# An antibody meets ephrin type-A receptor 8

The starting design is an antibody Fv that sits across helices and adjoining loops of ephrin type-A receptor 8. All structures and outcomes here are computed, with no experiment behind them.

Target: GSSGSSGLTVGDWLDSIRMGRYRDHFAAGGYSSLGMVLRMNAQDVRALGITLMGHQKKILGSIQTMRAQLTSTQGSGPSSG

Starting design: VH: QVQLQQSGAELVKPGASVKLSCKASGYTFTDYFMYWVKQRPGQGLEWIGEIDPENGKTNFNEKFKSKATLTVDKSSSTAYMQLSSLTSEDSAVYYCTRGGVFDYWGQGTLVTVSA VL: DIQMTQSPASLSVSVGETVTITCRASENIRNRVAWYQQKQGKSPQLLVYASKLLADGVPSRFSGSGSGTQYSLKINSLQSEDFGSYYCQHLNSIPYTFGGGTKLEIK

Modelled complex:
Amino acid sequence: GSSGSSGLTVGDWLDSIRMGRYRDHFAAGGYSSLGMVLRMNAQDVRALGITLMGHQKKILGSIQTMRAQLTSTQGSGPSSG
Amino acid sequence: QVQLQQSGAELVKPGASVKLSCKASGYTFTDYFMYWVKQRPGQGLEWIGEIDPENGKTNFNEKFKSKATLTVDKSSSTAYMQLSSLTSEDSAVYYCTRGGVFDYWGQGTLVTVSA
Amino acid sequence: DIQMTQSPASLSVSVGETVTITCRASENIRNRVAWYQQKQGKSPQLLVYASKLLADGVPSRFSGSGSGTQYSLKINSLQSEDFGSYYCQHLNSIPYTFGGGTKLEIK
């Protein structure tokens, strides 16, 4: 069957936070899975060409929320992707 | 239109300090980092450091940490770089550039340190 | 600090030729590469970021590629306005170091 949360693409996640304009930026940076995205810091986000700090904060905030959800469930393990 | 307007050329003596300015227009100054870059004549580019204009926090290339001081004035949308204890090695063109991936650059300020 | 070794240092070429400039990083920089053009007497201008994304307004004859430690900027069908110096830069971690530059001159 399908695992909805584990099947979410990087593009789908970006759309969910209204940052779909950055799909190609993440792809160019080699971020092919949410596991990779979950390890990003602020410099990683800027280095993709996401220069507006409001957009950086939205992306990083969502990453931090996803990390917190994974650690509180203990079923996802560390964000070692 | 995004514009970064830098202050004019400086001719200074060794041991002095100089304060360079970079006035931003055409965008919200506090939404983007400001970076500073050095270019000596006939040589490449060196990243000096960055400042977050919202809160004034800075990060530096270790090479420039004791040479450069970065500040901002939010009310005038102006970033500043002070260079201290000038030597001939500090003679260069200095650029401000909008942060992230350096997408907009000022026109540069020539600093000449002459004995 | 991460070193960026850029080659060639200079190139003499004719309009219409295809040019490739390379940069090698001293460690994996995870596609965090930008390329700049600097025309004589002017400030640098961003051409490429994130290894292969073109900055706004940059003609499609420019392209970036690479991964890991090896990156390239390619100019197809060189135009007369493409003269100047080209620089790579990594943005993987501070300090954001630049390559030594490539001076592109008309033959």
């Amino acid at each position: 069957g399908s695992s909805g949360s584990s099947g979410l693409t990087v593009g789908d996640w970006l759309d969910s936070i209204r940052m779909g304009r950055y799909r190609d930026h993440f792809a160019a940076g080699g971020y092919s899975s949410l596991g990779m995205v979950l390890r990003m810091n602020a410099q990683d986000v800027r280095a993709l060409g996401i220069t507006l700090m409001g957009h950086q904060k939205k992306i990083l905030g969502s990453i931090q929320t996803m990390r917190a959800q994974l650690t509180s469930t203990q079923g996802s393990g560390p964000s070692s992707g | 239109q995004v514009q970064l307007q830098q202050s004019g050329a400086e001719l200074v003596k060794p041991g002095a300090s100089v304060k360079l300015s970079c006035k931003a227009s055409g965008y919200t100054f506090t939404d983007y980092f400001m970076y500073w870059v050095k270019q000596r004549p006939g040589q490449g580019l060196e990243w000096i450091g960055e400042i977050d204009p919202e809160n004034g926090k800075t990060n530096f290339n270790e090479k420039f940490k004791s040479k450069a001081t970065l500040t901002v004035d939010k009310s005038s949308s102006t970033a500043y770089m002070q260079l201290s204890s000038l030597t001939s090695e500090d003679s260069a063109v200095y650029y401000c550039t909008r942060g992230g991936v350096f997408d907009y650059w000022g026109q540069g300020t020539l600093v000449t340190v002459s004995a | 600090d991460i070193q960026m070794t850029q080659s060639p240092a200079s190139l003499s070429v004719s309009v219409g030729e295809t040019v490739t400039i390379t940069c090698r990083a001293s460690e994996n920089i995870r596609n965090r590469v930008a390329w700049y053009q600097q025309k004589q007497g002017k400030s640098p201008q961003l051409l490429v970021y994130a290894s292969k994304l073109l900055a706004d307004g940059v003609p499609s004859r420019f392209s970036g590629s690479g991964s890991g430690t090896q990156y390239s900027l390619k100019i197809n069908s060189l135009q007369s306005e493409d003269f100047g110096s080209y620089y790579c830069q990594h943005l993987n971690s501070i300090p954001y170091t630049f390559g030594g530059g490539t001076k592109l001159e008309i033959k």

Binder residues carry VH or VL and are numbered sequentially along each chain. VH F33 lies against target R46 and M53, while VH E50 forms a salt bridge with that arginine. VL R30 and VL R32 pair with target D44, and VL Y49 and VL L53 cover target H25. Each mutant is compared with the parent sequence, the best design so far.

## The CDR3 loops and their neighbours

Suppose the binder takes on VH G100S: what happens to binding? Little change is predicted, and the parent sequence stays. This CDR-H3 glycine only grazes target R46 and T51, whereas serine hydrogen-bonds to target Q56 and the I50 backbone. Lost VL packing on target G29, Y31 and L48 may offset the gain.

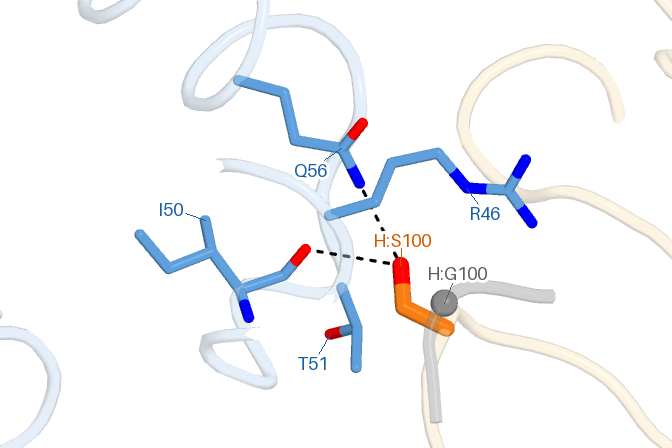
VH G100S, with the old residue gray, the new one orange, and target R46, I50, T51 and Q56 blue. Only one of the repeated predictions is pictured each time, with dashes for its possible hydrogen bonds; some don't hold up in repeat predictions, and the text doesn't count them.

Is the effect of VL I94L on predicted affinity positive, negative or null? Strongly positive, and this mutant becomes the parent sequence. Both isomers merely brush target Q43 from CDR-L3, but VH V101 gains contact with target A47. Moving the side-chain branch may help the loops settle, though the local contacts don't explain so large a gain.

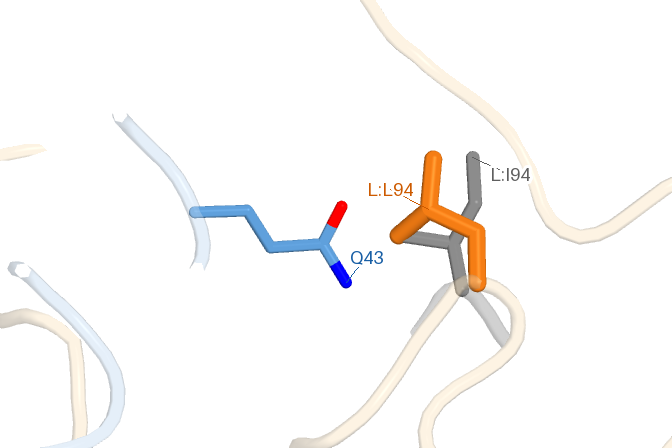
VL I94L beside target Q43.

Tighter or looser after VH Y35E + VL L91Y? Much looser, the prediction says. VH position 35 still skims target R46, and VL position 91 still meets target A47. VL Y96 gains a hydrogen bond to target R46, but packing slips elsewhere, including VH V101 against target A47. Either change could be responsible.

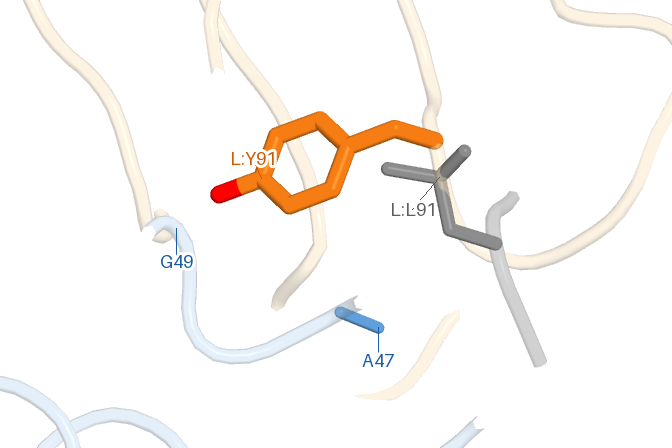
VL L91Y with target A47 and G49.

Does VL S93T hurt or help? It hurts predicted binding badly. Neither serine nor threonine keeps in touch with the target from this CDR-L3 position, so the contacts offer no explanation.

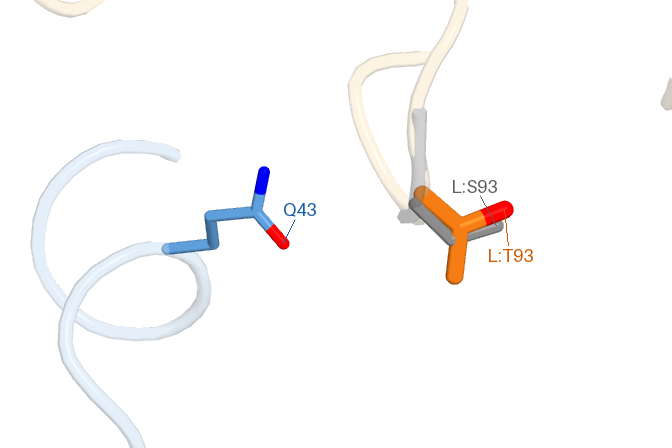
VL S93T with target Q43.

## The VH side, around target R46 and M53

How does binding shift with VH T30R + VH G100N? It is expected to weaken sharply. In CDR-H1, arginine hardly reaches target M53, like threonine before it. Asparagine bonds to target Q56 and the I50 backbone as serine does, but packing on target A47, G29 and Y31 is lost, perhaps the price of making room.

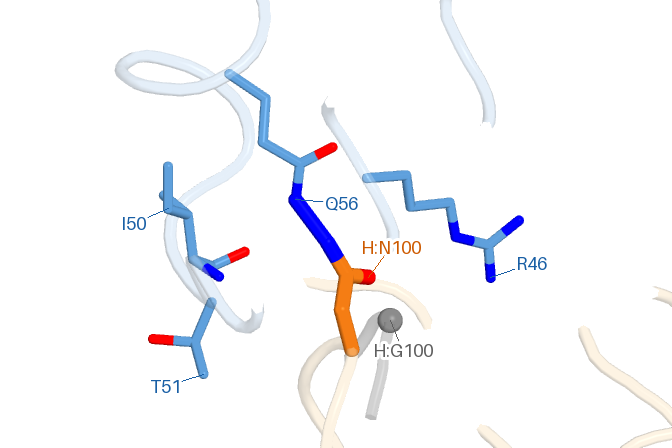
VH G100N with target R46, I50, T51 and Q56.

What if VH Y32G + VH Y35F go into CDR-H1? Predicted binding falls steeply, and the complex has no reliable arrangement. Glycine removes a ring that rests on target T51 and L52, while phenylalanine removes a hydroxyl near target R46. Their effects can't be separated.

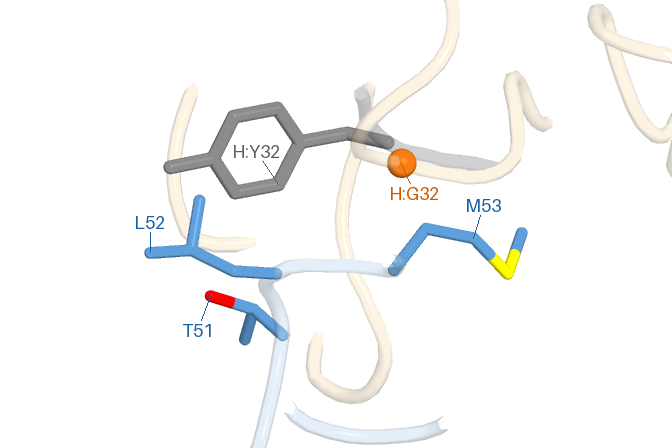
VH Y32G with target T51, L52 and M53.

Is VH F33Y + VH G100S a plus, a minus or neutral? A minus for modelled affinity. Tyrosine keeps phenylalanine's contacts with target R46 and M53, and serine makes its hydrogen bonds again, but packing on target A47, G29 and Y31 is lost. Serine alone is neutral in the starting design, which casts suspicion on tyrosine's hydroxyl, although the parent sequence now differs.

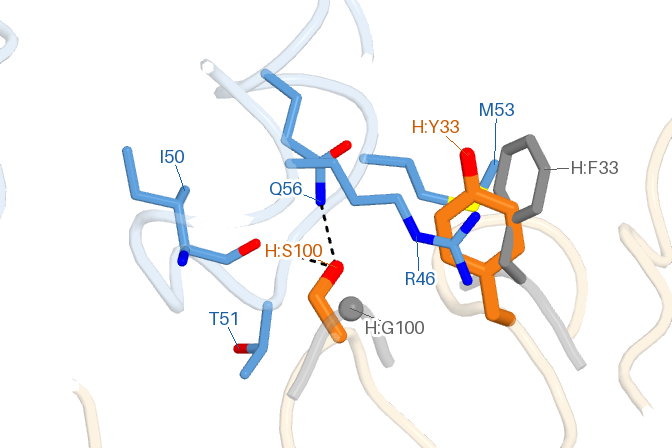
VH F33Y + VH G100S with target R46, I50, T51, M53 and Q56.

Does VH P53V + VH G100I tighten or loosen the grip? The predicted grip is far looser, with no trustworthy placement on the target. The original CDR-H2 proline touches target M53 and may hold its loop in shape, while isoleucine may crowd the space glycine leaves beside target R46 and T51.

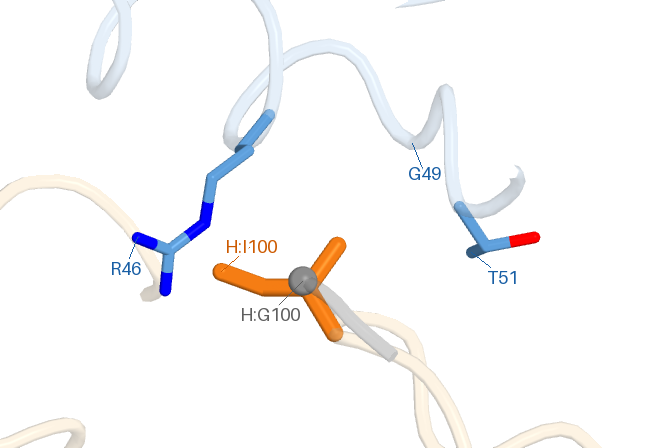
VH G100I with target R46, G49 and T51.

## Where VH and VL share the target

Is VH V101P + VL L91I a help or a hindrance? A major hindrance to computed binding. Isoleucine preserves leucine's contact with target A47, but proline keeps only target G49, where valine also reaches A47. VL Y49 and VL A50 leave target L48, suggesting a disturbance beyond the changed loops.

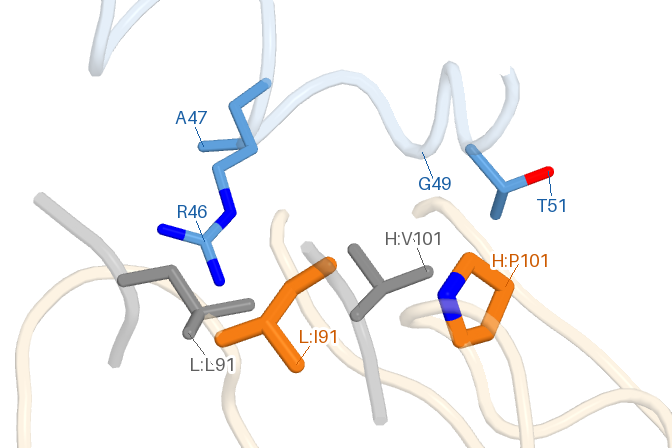
VH V101P + VL L91I with target R46, A47, G49 and T51.

How does binding respond to VH F33W + VL R32K? It is predicted to strengthen, and both changes join the parent sequence. Tryptophan offers target R46 and M53 a broader ring. In CDR-L1, lysine gives up arginine's salt bridge with target D44 but keeps the hydrogen bond to target Y31, and its packing extends to target D44 and L48. Better surface fit from either or both may explain the gain.

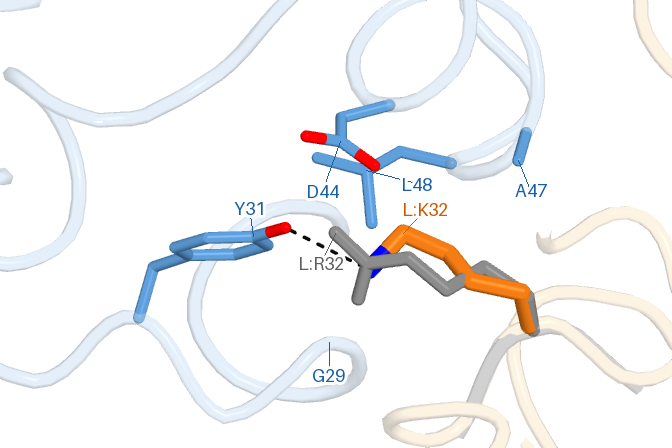
VL R32K with target G29, Y31, D44, A47 and L48.

Suppose VH D31P + VL N31E are introduced: what follows? Much weaker predicted binding, with no dependable pose. VH D31 contacts target L52 and bonds backbone to backbone with target M53, a geometry proline could distort. VL N31 hydrogen-bonds to the target A28 backbone, and glutamate lacks its side-chain donor.

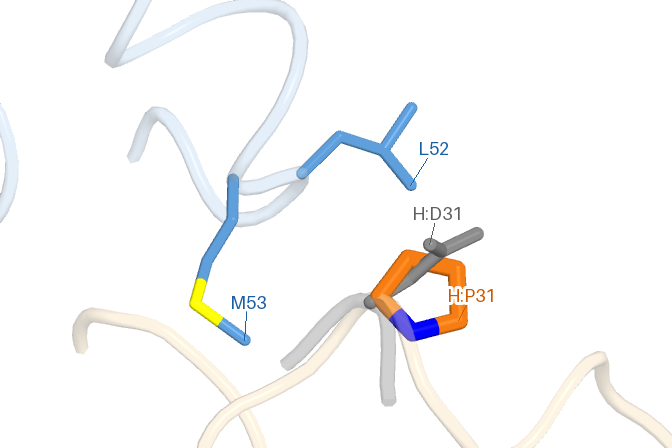
VH D31P with target L52 and M53.

Is the effect of VH W33L + VL R30A positive, negative or null? Negative for predicted affinity. Leucine still meets target R46 and M53, but alanine cannot form arginine's salt bridge with target D44. VH E50 also loses its bridge to target R46, and VL K32 lets go of target Y31, so lost polar contacts plausibly contribute.

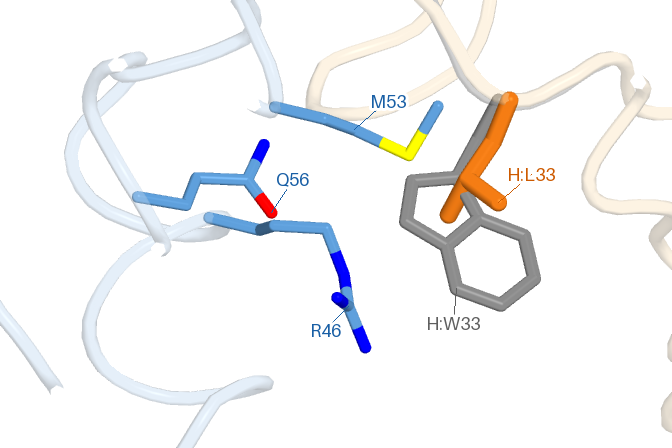
VH W33L with target R46, M53 and Q56.

Tighter or looser with VH W33A alone? Looser, as modelled. Alanine loses target R46 and scarcely reaches target M53, and new contact between VH P53 and that methionine doesn't compensate. This isolated change suggests that the large side chain supplies useful packing.

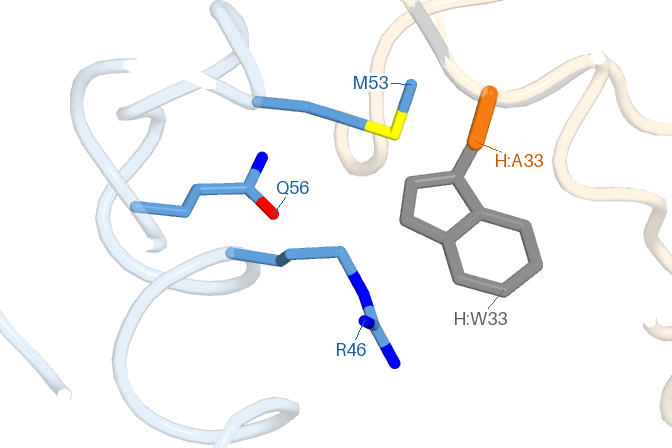
VH W33A with target R46, M53 and Q56.

Does VH V101A help or hurt? It hurts greatly in the prediction. Valine nestles against target A47 and G49, while alanine only skims G49 and T51. VL K32 also loses packing on target Y31 and L48, so valine may support the fit of both chains.

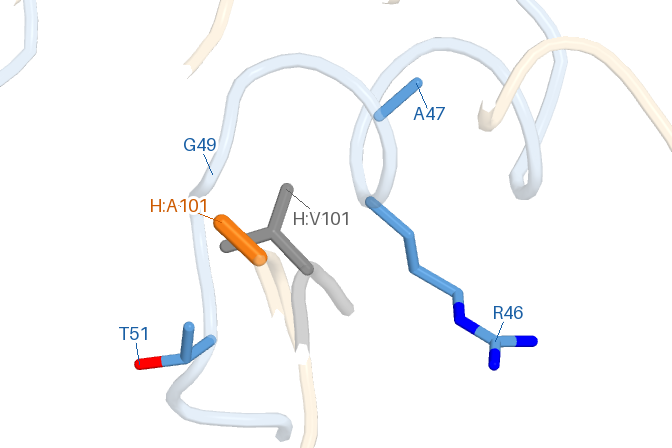
VH V101A with target R46, A47, G49 and T51.

## The VL side, around target H25 and A28

Which way does binding move with VL Y49V + VL Y96H? It is predicted to hold about steady, so neither change is kept. The framework valine gives up tyrosine's hydrogen bond to target H25 and its close packing on target H25, L48 and G49. Histidine turns a glancing CDR-L3 contact with target Q43 into a hydrogen bond, which may balance the loss.

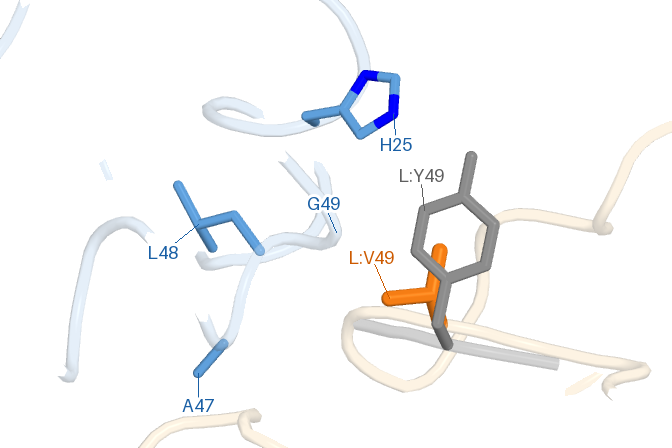
VL Y49V with target H25, A47, L48 and G49.

What happens if the binder takes on VL L53T? Predicted binding weakens greatly. This CDR-L2 leucine covers target H25 and A28, while the shorter, polar threonine just brushes A28. VL N31 also loses its hydrogen bond to the target backbone, suggesting that leucine helps seat this whole edge.

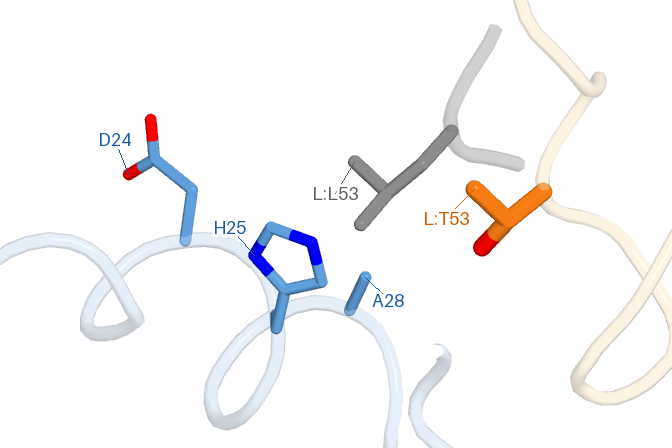
VL L53T with target D24, H25 and A28.

## What this target wants

The best design carries VH F33W + VL R32K + VL I94L and is predicted to bind far better than the start, with a confidently modelled interface.

Final design: VH: QVQLQQSGAELVKPGASVKLSCKASGYTFTDYWMYWVKQRPGQGLEWIGEIDPENGKTNFNEKFKSKATLTVDKSSSTAYMQLSSLTSEDSAVYYCTRGGVFDYWGQGTLVTVSA VL: DIQMTQSPASLSVSVGETVTITCRASENIRNKVAWYQQKQGKSPQLLVYASKLLADGVPSRFSGSGSGTQYSLKINSLQSEDFGSYYCQHLNSLPYTFGGGTKLEIK

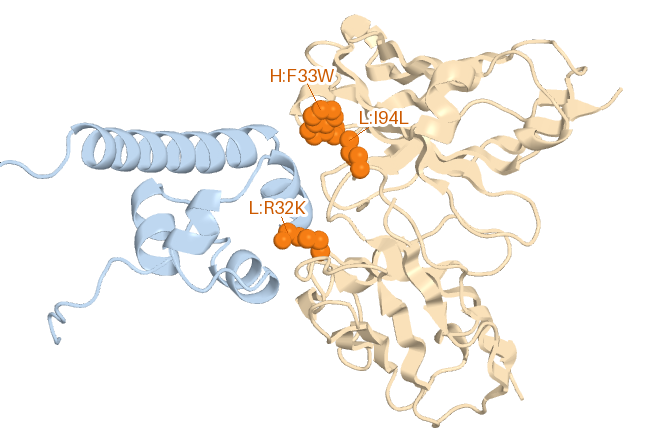
The final complex, target pale blue and binder pale orange, with changed side chains as orange spheres.

The predictions favor close nonpolar packing: a large aromatic at VH 33 over target R46 and M53, valine at VH 101 against target A47 and G49, and leucine at VL 53 over target H25 and A28. They also favor leucine at VL 94, and lysine at VL 32 in combination with the tryptophan. The preferred design keeps VH E50 paired with target R46 and VL R30 with target D44.

They argue against shrinking those packing residues, putting threonine at VL 93, or replacing VH G100 just to add hydrogen bonds. Disrupting VH D31, VH Y32 or VL N31 also looks risky, though that evidence comes only from paired changes.